Designing a minibinder against MOB kinase activator 3A

The surface this binder covers on MOB kinase activator 3A is a patch of helices with a loop running along one side. It mixes nonpolar side chains with histidines and charged groups.

Target sequence: MSHALKQVFNKDKTFRPKRKFEPGTQRFELHKKAQASLNAGLDLKVAVQLPPGEEQNDWVAVHVVDFFNRINLIYGTISDYCTEQSCPVMSGGPRYEYRWQDEHKYRKPTALSAPQYMNLLMDWIEVQINNEDIFPTNVGTPFPRNFLPVVKKILSRLFRVFVHVYIHHFDRITQMGSEAHVNTCYKHFYYFVKEFNLIDTKELEPLKEMTAQMCH

Starting binder, a helical design of 64 residues: MEITDEVIEEAKKVVKEMKEDLFVKIARVDFSLAFEYYEGIYNASGEEYEDLMLKLLLEFLKKQ

Folding the sequences together gives this model.
């Protein structure tokens, strides 16, 4: 049996997209609109702009869910190489160590392995996006006042996934031939974040030089 | 790989058993192929999802 077949039929759990938009809803239609702009080959700077007649929080909510799913997929494709042994501390190279903090088990910033960190991060984001009080799905239900603060925290944490993948696992990305897709996802993420001012420039520092080369 | 009736029946079982994990595992080996199916699979549910996943798996196996 080929190596590829052994990898496919291995029943170990992977990361996978967790949330879909329900057909027939406003969110599904906005998702389709966002995808249509990308499929039409529009400039990414244009593709991220709020469409006429749409509300900014609805547009942002759709993109946050879409980025979560896409970044979850990207990490899932290399997660078999991100282990307790290879990545015993969640980091972005020798200069950046990311510690996990939440309101439960890890109330103080705690150094974790990259796979532990990623698991907690993805679970935490899923809880946020499935919380109807933060991401309402019924038309006419207003977004809470803390919506954008929560979005900013989600996107900052998702950015750390890009940092870790680019610095520690890009050789694997290249080996799979997925680098163009990963780069397009990162460019899309970056232009979206800049369009709506959703990540502090200081937090983008770990990939500043790479970003400058990709995004003019 | 030759796609026989026996391969098709086994592929159907794999699709049902592995569910969403199957997509990521194919993507690890042939990301470009899996990504062609991403938007369709992302938007599908029930039988449509299983049909798209089966199509992807058989195309993947054909290339092996």
């Amino acid at each position: 049996m080929s190596h590829a077949l052994k990898q496919v039929f291995n029943k170990d759990k992977t990361f996978r997209p967790k949330r879909k938009f329900e057909p027939g809803t406003q969110r599904f239609e906005l998702h389709k609109k966002a995808q249509a702009s990308l499929n039409a080959g529009l400039d990414l700077k244009v593709a991220v702009q709020l469409p006429p007649g749409e509300e900014q929080n609805d547009w942002v909510a759709v993109h946050v869910v879409d980025f979560f799913n896409r970044i979850n997929l990207i990490y899932g494709t290399i997660s078999d190489y991100c282990t307790e042994q290879s990545c015993p501390v969640m980091s972005g190279g020798p200069r950046y160590e990311y510690r996990w903090q939440d309101e439960h088990k890890y109330r103080k910033p705690t150094a974790l392995s990259a796979p532990q960190y990623m698991n907690l991060l993805m679970d935490w984001i899923e809880v946020q996006i499935n919380n109807e009080d933060i991401f309402p799905t019924n038309v006419g239900t207003p977004f809470p006042r803390n919506f954008l603060p929560v979005v900013k925290k989600i996107l900052s944490r998702l950015f750390r996934v890009f940092v870790h993948v680019y610095i520690h696992h890009f050789d694997r990305i290249t080996q799979m031939g997925s680098e163009a897709h990963v780069n397009t996802c990162y460019k899309h993420f970056y232009y979206f974040v800049k369009e709506f001012n959703l990540i502090d420039t200081k937090e983008l520092e770990p990939l500043k030089e790479m970003t400058a080369q990709m995004c003019h | 790989m030759e796609i026989t009736d026996e391969v098709i029946e086994e592929a159907k079982k794999v699709v049902k058993e592995m569910k969403e994990d199957l997509f990521v595992k194919i993507a690890r080996v042939d990301f470009s192929l899996a990504f062609e199916y991403y938007e369709g699979i992302y938007n599908a549910s029930g039988e449509e999802y299983e049909d798209l996943m089966l199509k992807l798996l058989l195309e993947f196996l054909k290339k092996q």

At the outset, the binder's second helix lies against target R16, G76 and D80, while its third runs past target L73, H181 and H31. Each candidate adds mutations to the current lead, the best design so far. All the structures and outcomes here are computed, and none has been measured.

Candidate 1. E20D shortens a glutamate in the second helix that forms a salt bridge with target R16. Predicted affinity increases, and this becomes the current lead. The aspartate only brushes target R16 and P17, while binder L61 and Q64 gain contacts with target F9 and L5. The salt bridge seems dispensable, perhaps because the binder settles better without it.

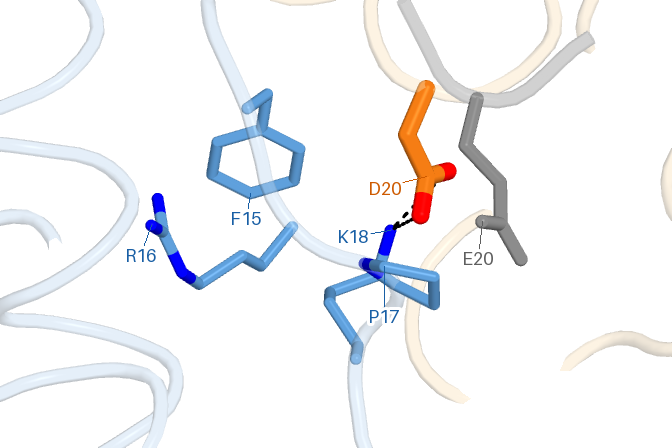
E20D beside target R16 and P17, with the old side chain in gray, the new one in orange and target residues in blue. Throughout, dashed lines are the polar contacts of just the one model drawn; only those that persist from model to model count as bonds in the text.

Candidate 2. R28K replaces a second-helix arginine that rests on target T77, pairs with D80 and hydrogen-bonds to G76, S79 and R172. The mutation is predicted to be deleterious and is dropped. Lysine keeps the T77 contact and the salt bridge but loses the hydrogen bonds, probably because one amino group cannot serve as many partners as arginine's broad tip.

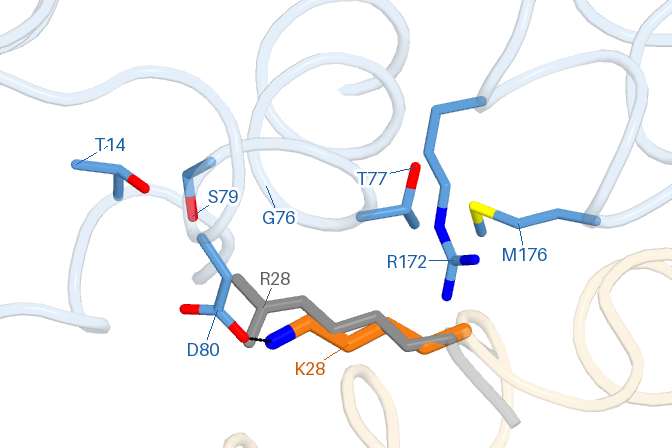
R28K near target G76, T77, S79 and D80.

Candidate 3. M18K, D21E, V24L and Y49L change residues that respectively touch target F9, hydrogen-bond to T14, rest on G76 and graze K20. Predicted affinity decreases, so the current lead stands. Binder L24 adds contacts with target F15 and T77, but E21 gives up the T14 hydrogen bond. That loss, with others along the second helix, may outweigh the extra packing.

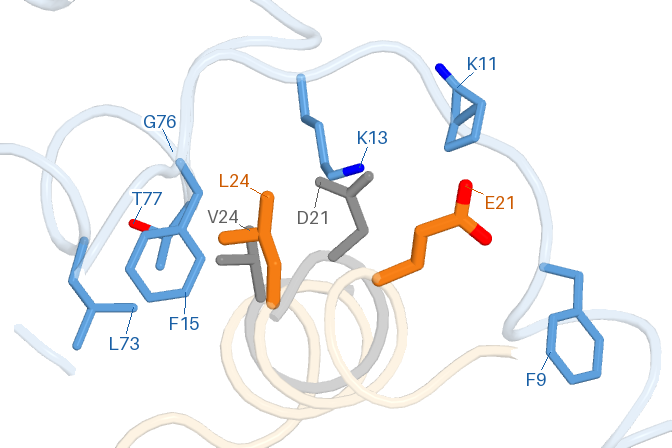
V24L and D21E with target K11, F15, G76 and T77.

Candidate 4. L22M, R28V, Y49H and L61Y come together. Binder R28 holds its network around target D80, and L61 lies on target F9, while L22 and Y49 skim target V8 and K20. Predicted affinity decreases sharply, and no reliable binding pose emerges. Valine cannot form arginine's salt bridge, a plausible cause, though any of the four could contribute.

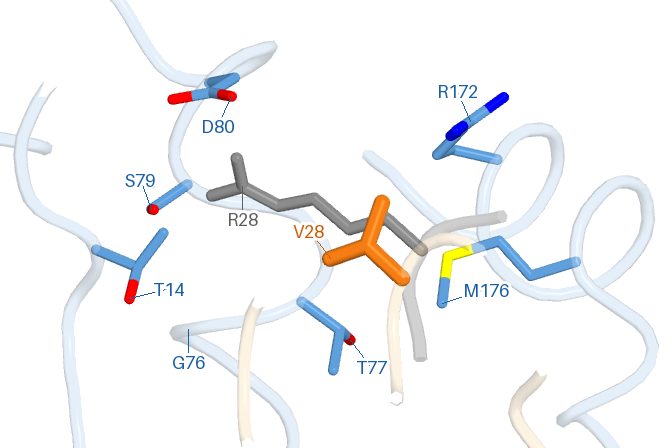
R28V near target T77, S79 and D80.

Candidate 5. M18H, V24R, K25Y and R28K alter the residues facing target F9, G76, the stretch from N10 to T14, and D80. The set is predicted to be deleterious. The binder shifts, and although its R24 hydrogen-bonds to target K13 and S79, its H18 and Y25 find no lasting partners. Losing K25's hydrogen bonds to the target backbone may be part of the cost.

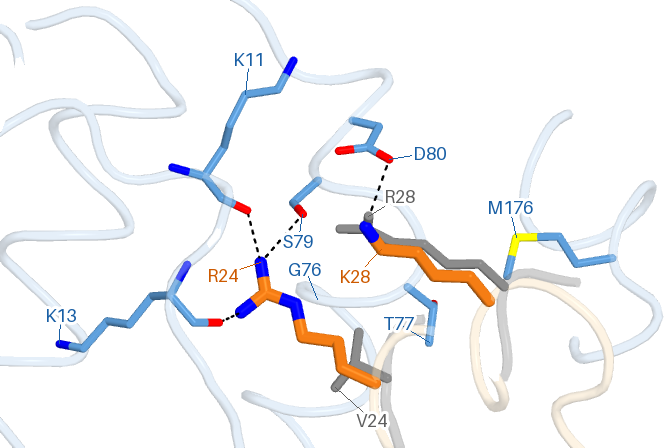
V24R and R28K with target K13, G76, S79 and D80.

Candidate 6. E17K and R28K change the salt-bridge partners of target K11 and D80. In the third helix, F35W changes a ring lying on target H181, and Y38M one lying on R70 and L73. Predicted affinity increases, and all four enter the current lead. Binder W35 spreads across target R70, L73, I74 and H181, while M38 stays on R70. The larger ring may offset both R28K, unfavorable alone, and the like charges of binder K17 and target K11, but its effect is not isolated.

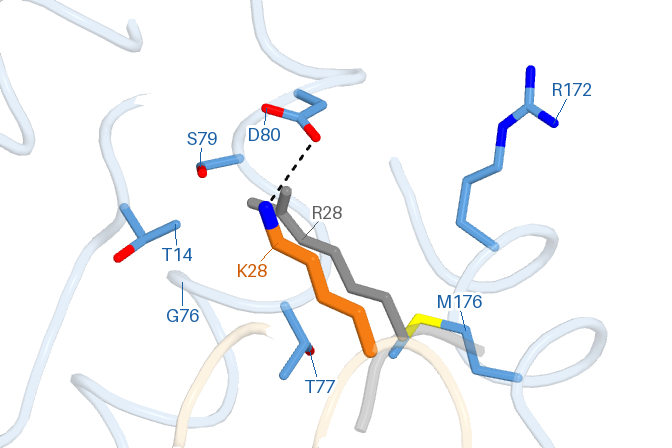
R28K beside target G76, T77 and D80.

Candidate 7. D20Q, L22M, A27M and F31L are next. Binder D20 touches target R16, L22 has no regular partner, A27 grazes target L73, T77 and M176, and F31 nestles among target L73, T77, S178 and H181. The combination is predicted to be strongly deleterious, with no dependable pose. Leucine may underfill the space left by phenylalanine, or methionine may crowd binder position 27.

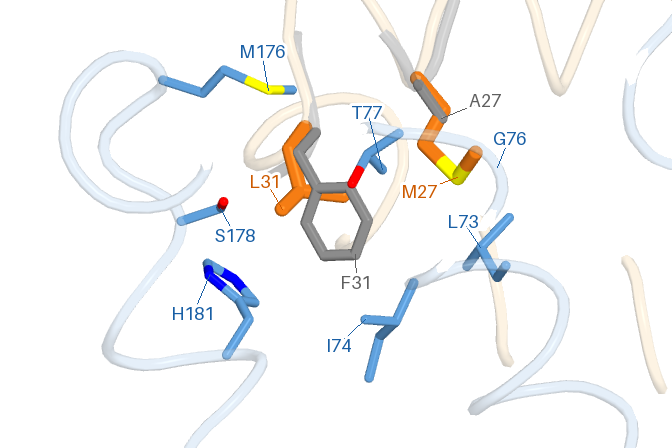
F31L and A27M among target L73, T77, M176, S178 and H181.

Candidate 8. F23L trims a side chain resting on target L73, while A34G, A44S and M53Y change residues with no persistent target contact. The set is predicted to be beneficial and becomes the current lead. Binder L23 only skims target L73, and the other three still lack partners. The pose shifts, however: binder W35 reaches target C185, and E39 forms a salt bridge with target R70. The gain may come from this reseating, which cannot be assigned to one mutation.

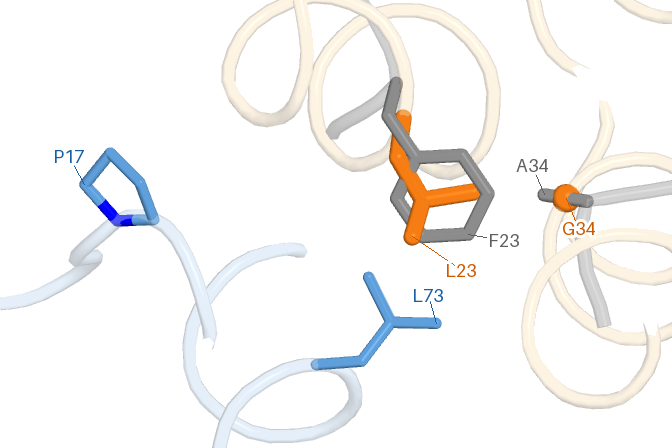
F23L and A34G with target P17 and L73.

Candidate 9. D20K and Y49L replace residues touching target P17 and K20, while K28R and M38Y restore the original side chains at positions facing target D80 and R70. Predicted affinity decreases steeply. Binder R28 and Y38 each make a hydrogen bond, but positions 20 and 49 lose contact, and the salt bridges to target D80 and R70 disappear. Lysine may also be a poor neighbor for the target's positively charged loop.

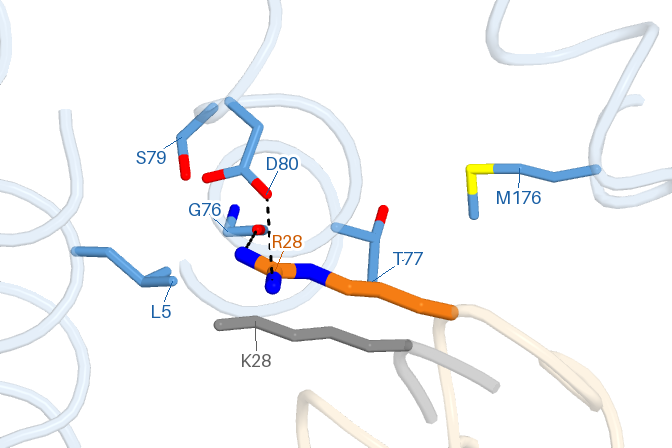
K28R near target G76, T77 and D80.

Candidate 10. D20E, V24L, A27V and W35H alter the aspartate on target P17, the valine on F15, L73 and G76, the alanine near L73, and the tryptophan spanning R70 to C185. A large decrease in predicted affinity follows. The first three positions still touch the target, but binder H35 meets only target L73, and the salt bridge to R70 is lost. Histidine is probably too small and polar to stand in for tryptophan.

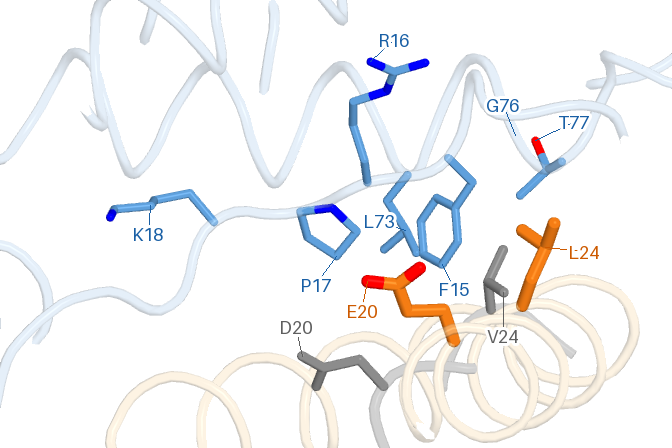
V24L and D20E beside target F15, P17, L73 and G76.

Candidate 11. K28S, W35H, M38Y and Y42L change the partner of target D80, two residues lying against target R70, and a tyrosine now skimming the target loop from K18 to F21. Together they are predicted to be highly deleterious, and the binder cannot be placed reliably. Removing a charge pair and a broad ring at once is a likely reason.

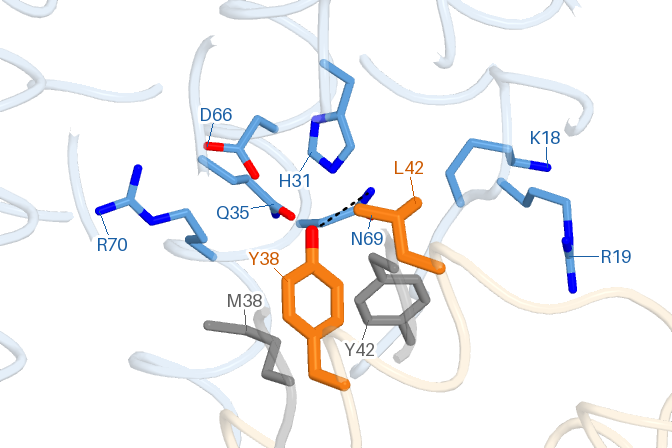
Y42L and M38Y with target K18, R19, D66 and R70.

Candidate 12. F31R, E39L, Y42F and N43K all fall in the third helix. The old residues respectively sit against target I74 and H181, pair with R70, brush the loop and hydrogen-bond to H31. Predicted affinity decreases greatly, leaving no trustworthy pose. Placing a charge in F31's site and removing E39's charge could each be costly.

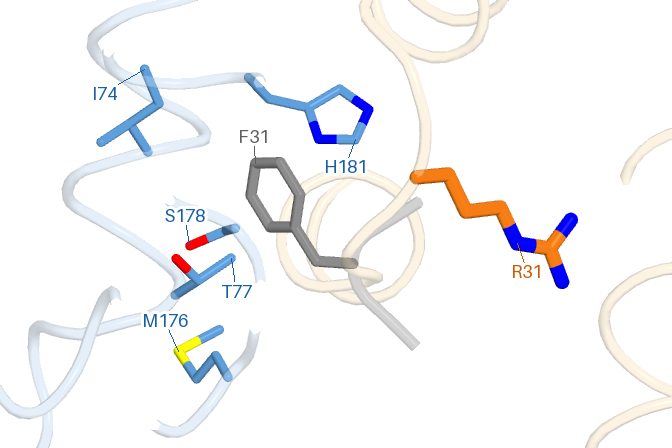
F31R, overlaid on the earlier pose, with target I74, T77, S178 and H181.

Candidate 13. S44R changes a single serine in a binder loop that has no consistent target contact. It is predicted to be strongly deleterious. The arginine just grazes target K20. Repulsion between the positive charges is possible, but the contacts do not explain so large an effect.

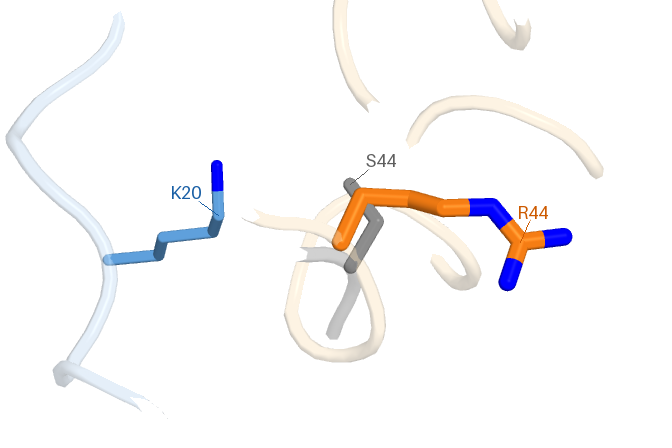
S44R near target K20, with the old binder overlaid on the new pose.

Candidate 14. V24G removes the side chain that sits among target F15, L73 and G76. Predicted affinity decreases markedly. Glycine makes only glancing contact with target T14 and L73, and the binder moves. As a lone mutation, it suggests that valine matters here, whether by filling a nonpolar gap or by keeping the helix firmer than glycine can.

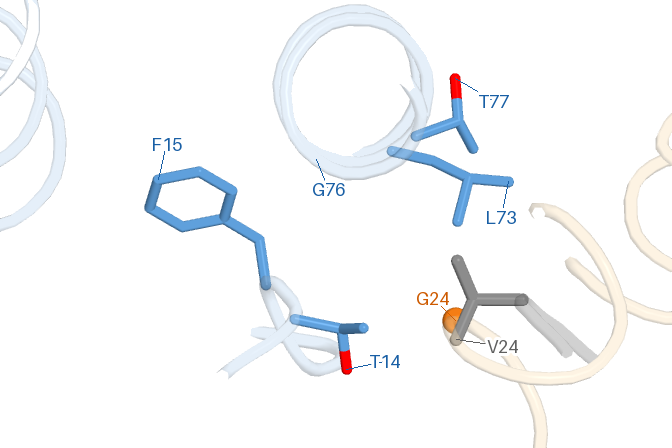
V24G among target T14, F15, L73 and G76.

Candidate 15. D20A, K28N, W35L and N43Q alter the residues that meet target P17, D80, the patch around I74, and H31. The predicted effect is severely deleterious, with no convincing pose. Asparagine lacks lysine's charge and leucine covers less area than tryptophan, so several anchors may weaken together.

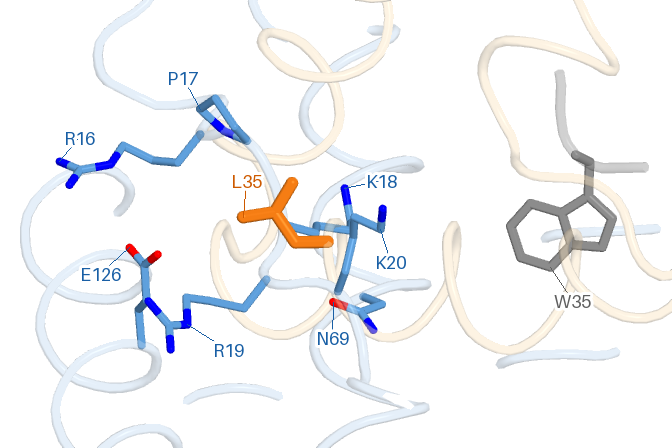
W35L, overlaid on the earlier pose, with target R16, P17, K18 and N69.

Candidate 16. D20E, W35Y, M38Y and G46A change the contacts with target P17, the I74 patch and L73, plus a glycine with no regular partner. Predicted affinity decreases substantially. In a shifted pose, binder Y38 hydrogen-bonds to target D66, but Y35 retains only target H181 and the R70 salt bridge breaks. Tyrosine appears unable to match tryptophan's reach.

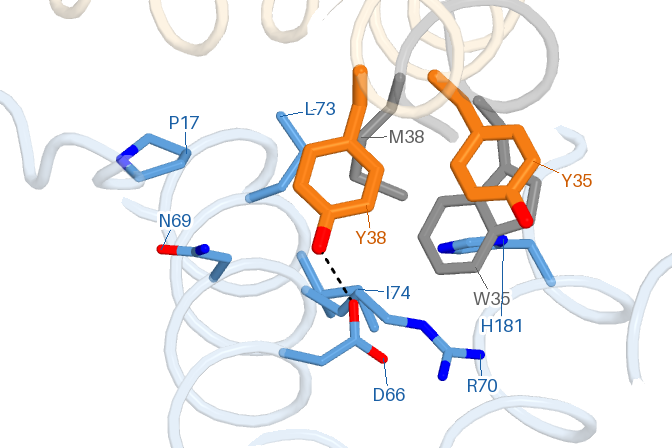
W35Y and M38Y with target D66, R70, I74 and H181.

Candidate 17. D20E and W35Q replace the residues on target P17 and the I74 patch, while Y42Q and S45F replace two that lightly touch the target loop near K20. The set is predicted to be very deleterious, and its pose is uncertain. Trading tryptophan for a flexible polar side chain is a reasonable suspect, though it is not tested alone.

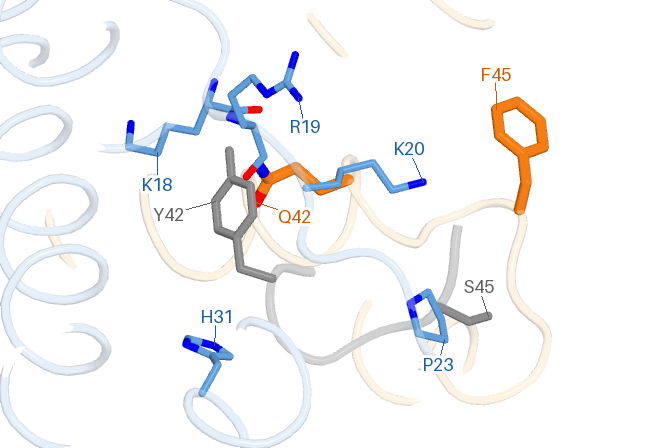
Y42Q and S45F, overlaid on the earlier pose, with target K18, R19, K20 and P23.

The best design is candidate 8, whose predicted affinity is far higher than that of the starting binder. It carries E17K, E20D, F23L, R28K, A34G, F35W, Y38M, A44S and M53Y, and its interface is modelled with confidence.

Final sequence: MEITDEVIEEAKKVVKKMKDDLLVKIAKVDFSLGWEYMEGIYNSSGEEYEDLYLKLLLEFLKKQ

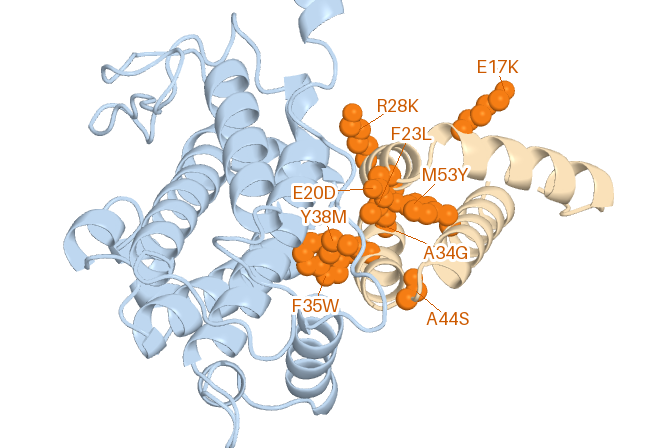
The final complex, with the target in pale blue, the binder in pale orange and side chains that differ from the start as orange spheres.

The predictions favor a nonpolar core on the binder's second and third helices. It has valine at 24 against target F15, L73 and G76, phenylalanine at 31 against target I74, T77, S178 and H181, and tryptophan at 35 across target R70, I74, H181 and C185. Methionine at 38 covers target R70 and L73.

Around that core, they favor complementary polar groups: binder K28 pairs with target D80, E39 pairs with target R70, and N43 hydrogen-bonds to target H31. Position 28 appears to need a positive charge, and arginine does better than lysine in the only direct comparison. Along the target loop, a short aspartate at binder position 20 is preferred to glutamate, and binder Y49 rests on target K20.

The clearest things to avoid are glycine at binder position 24 and arginine at 44, each of which sharply lowers predicted affinity by itself. Replacing F31, shrinking W35 or removing the charge at 28 or 39 also looks unfavorable, although that evidence comes only from candidates with several mutations.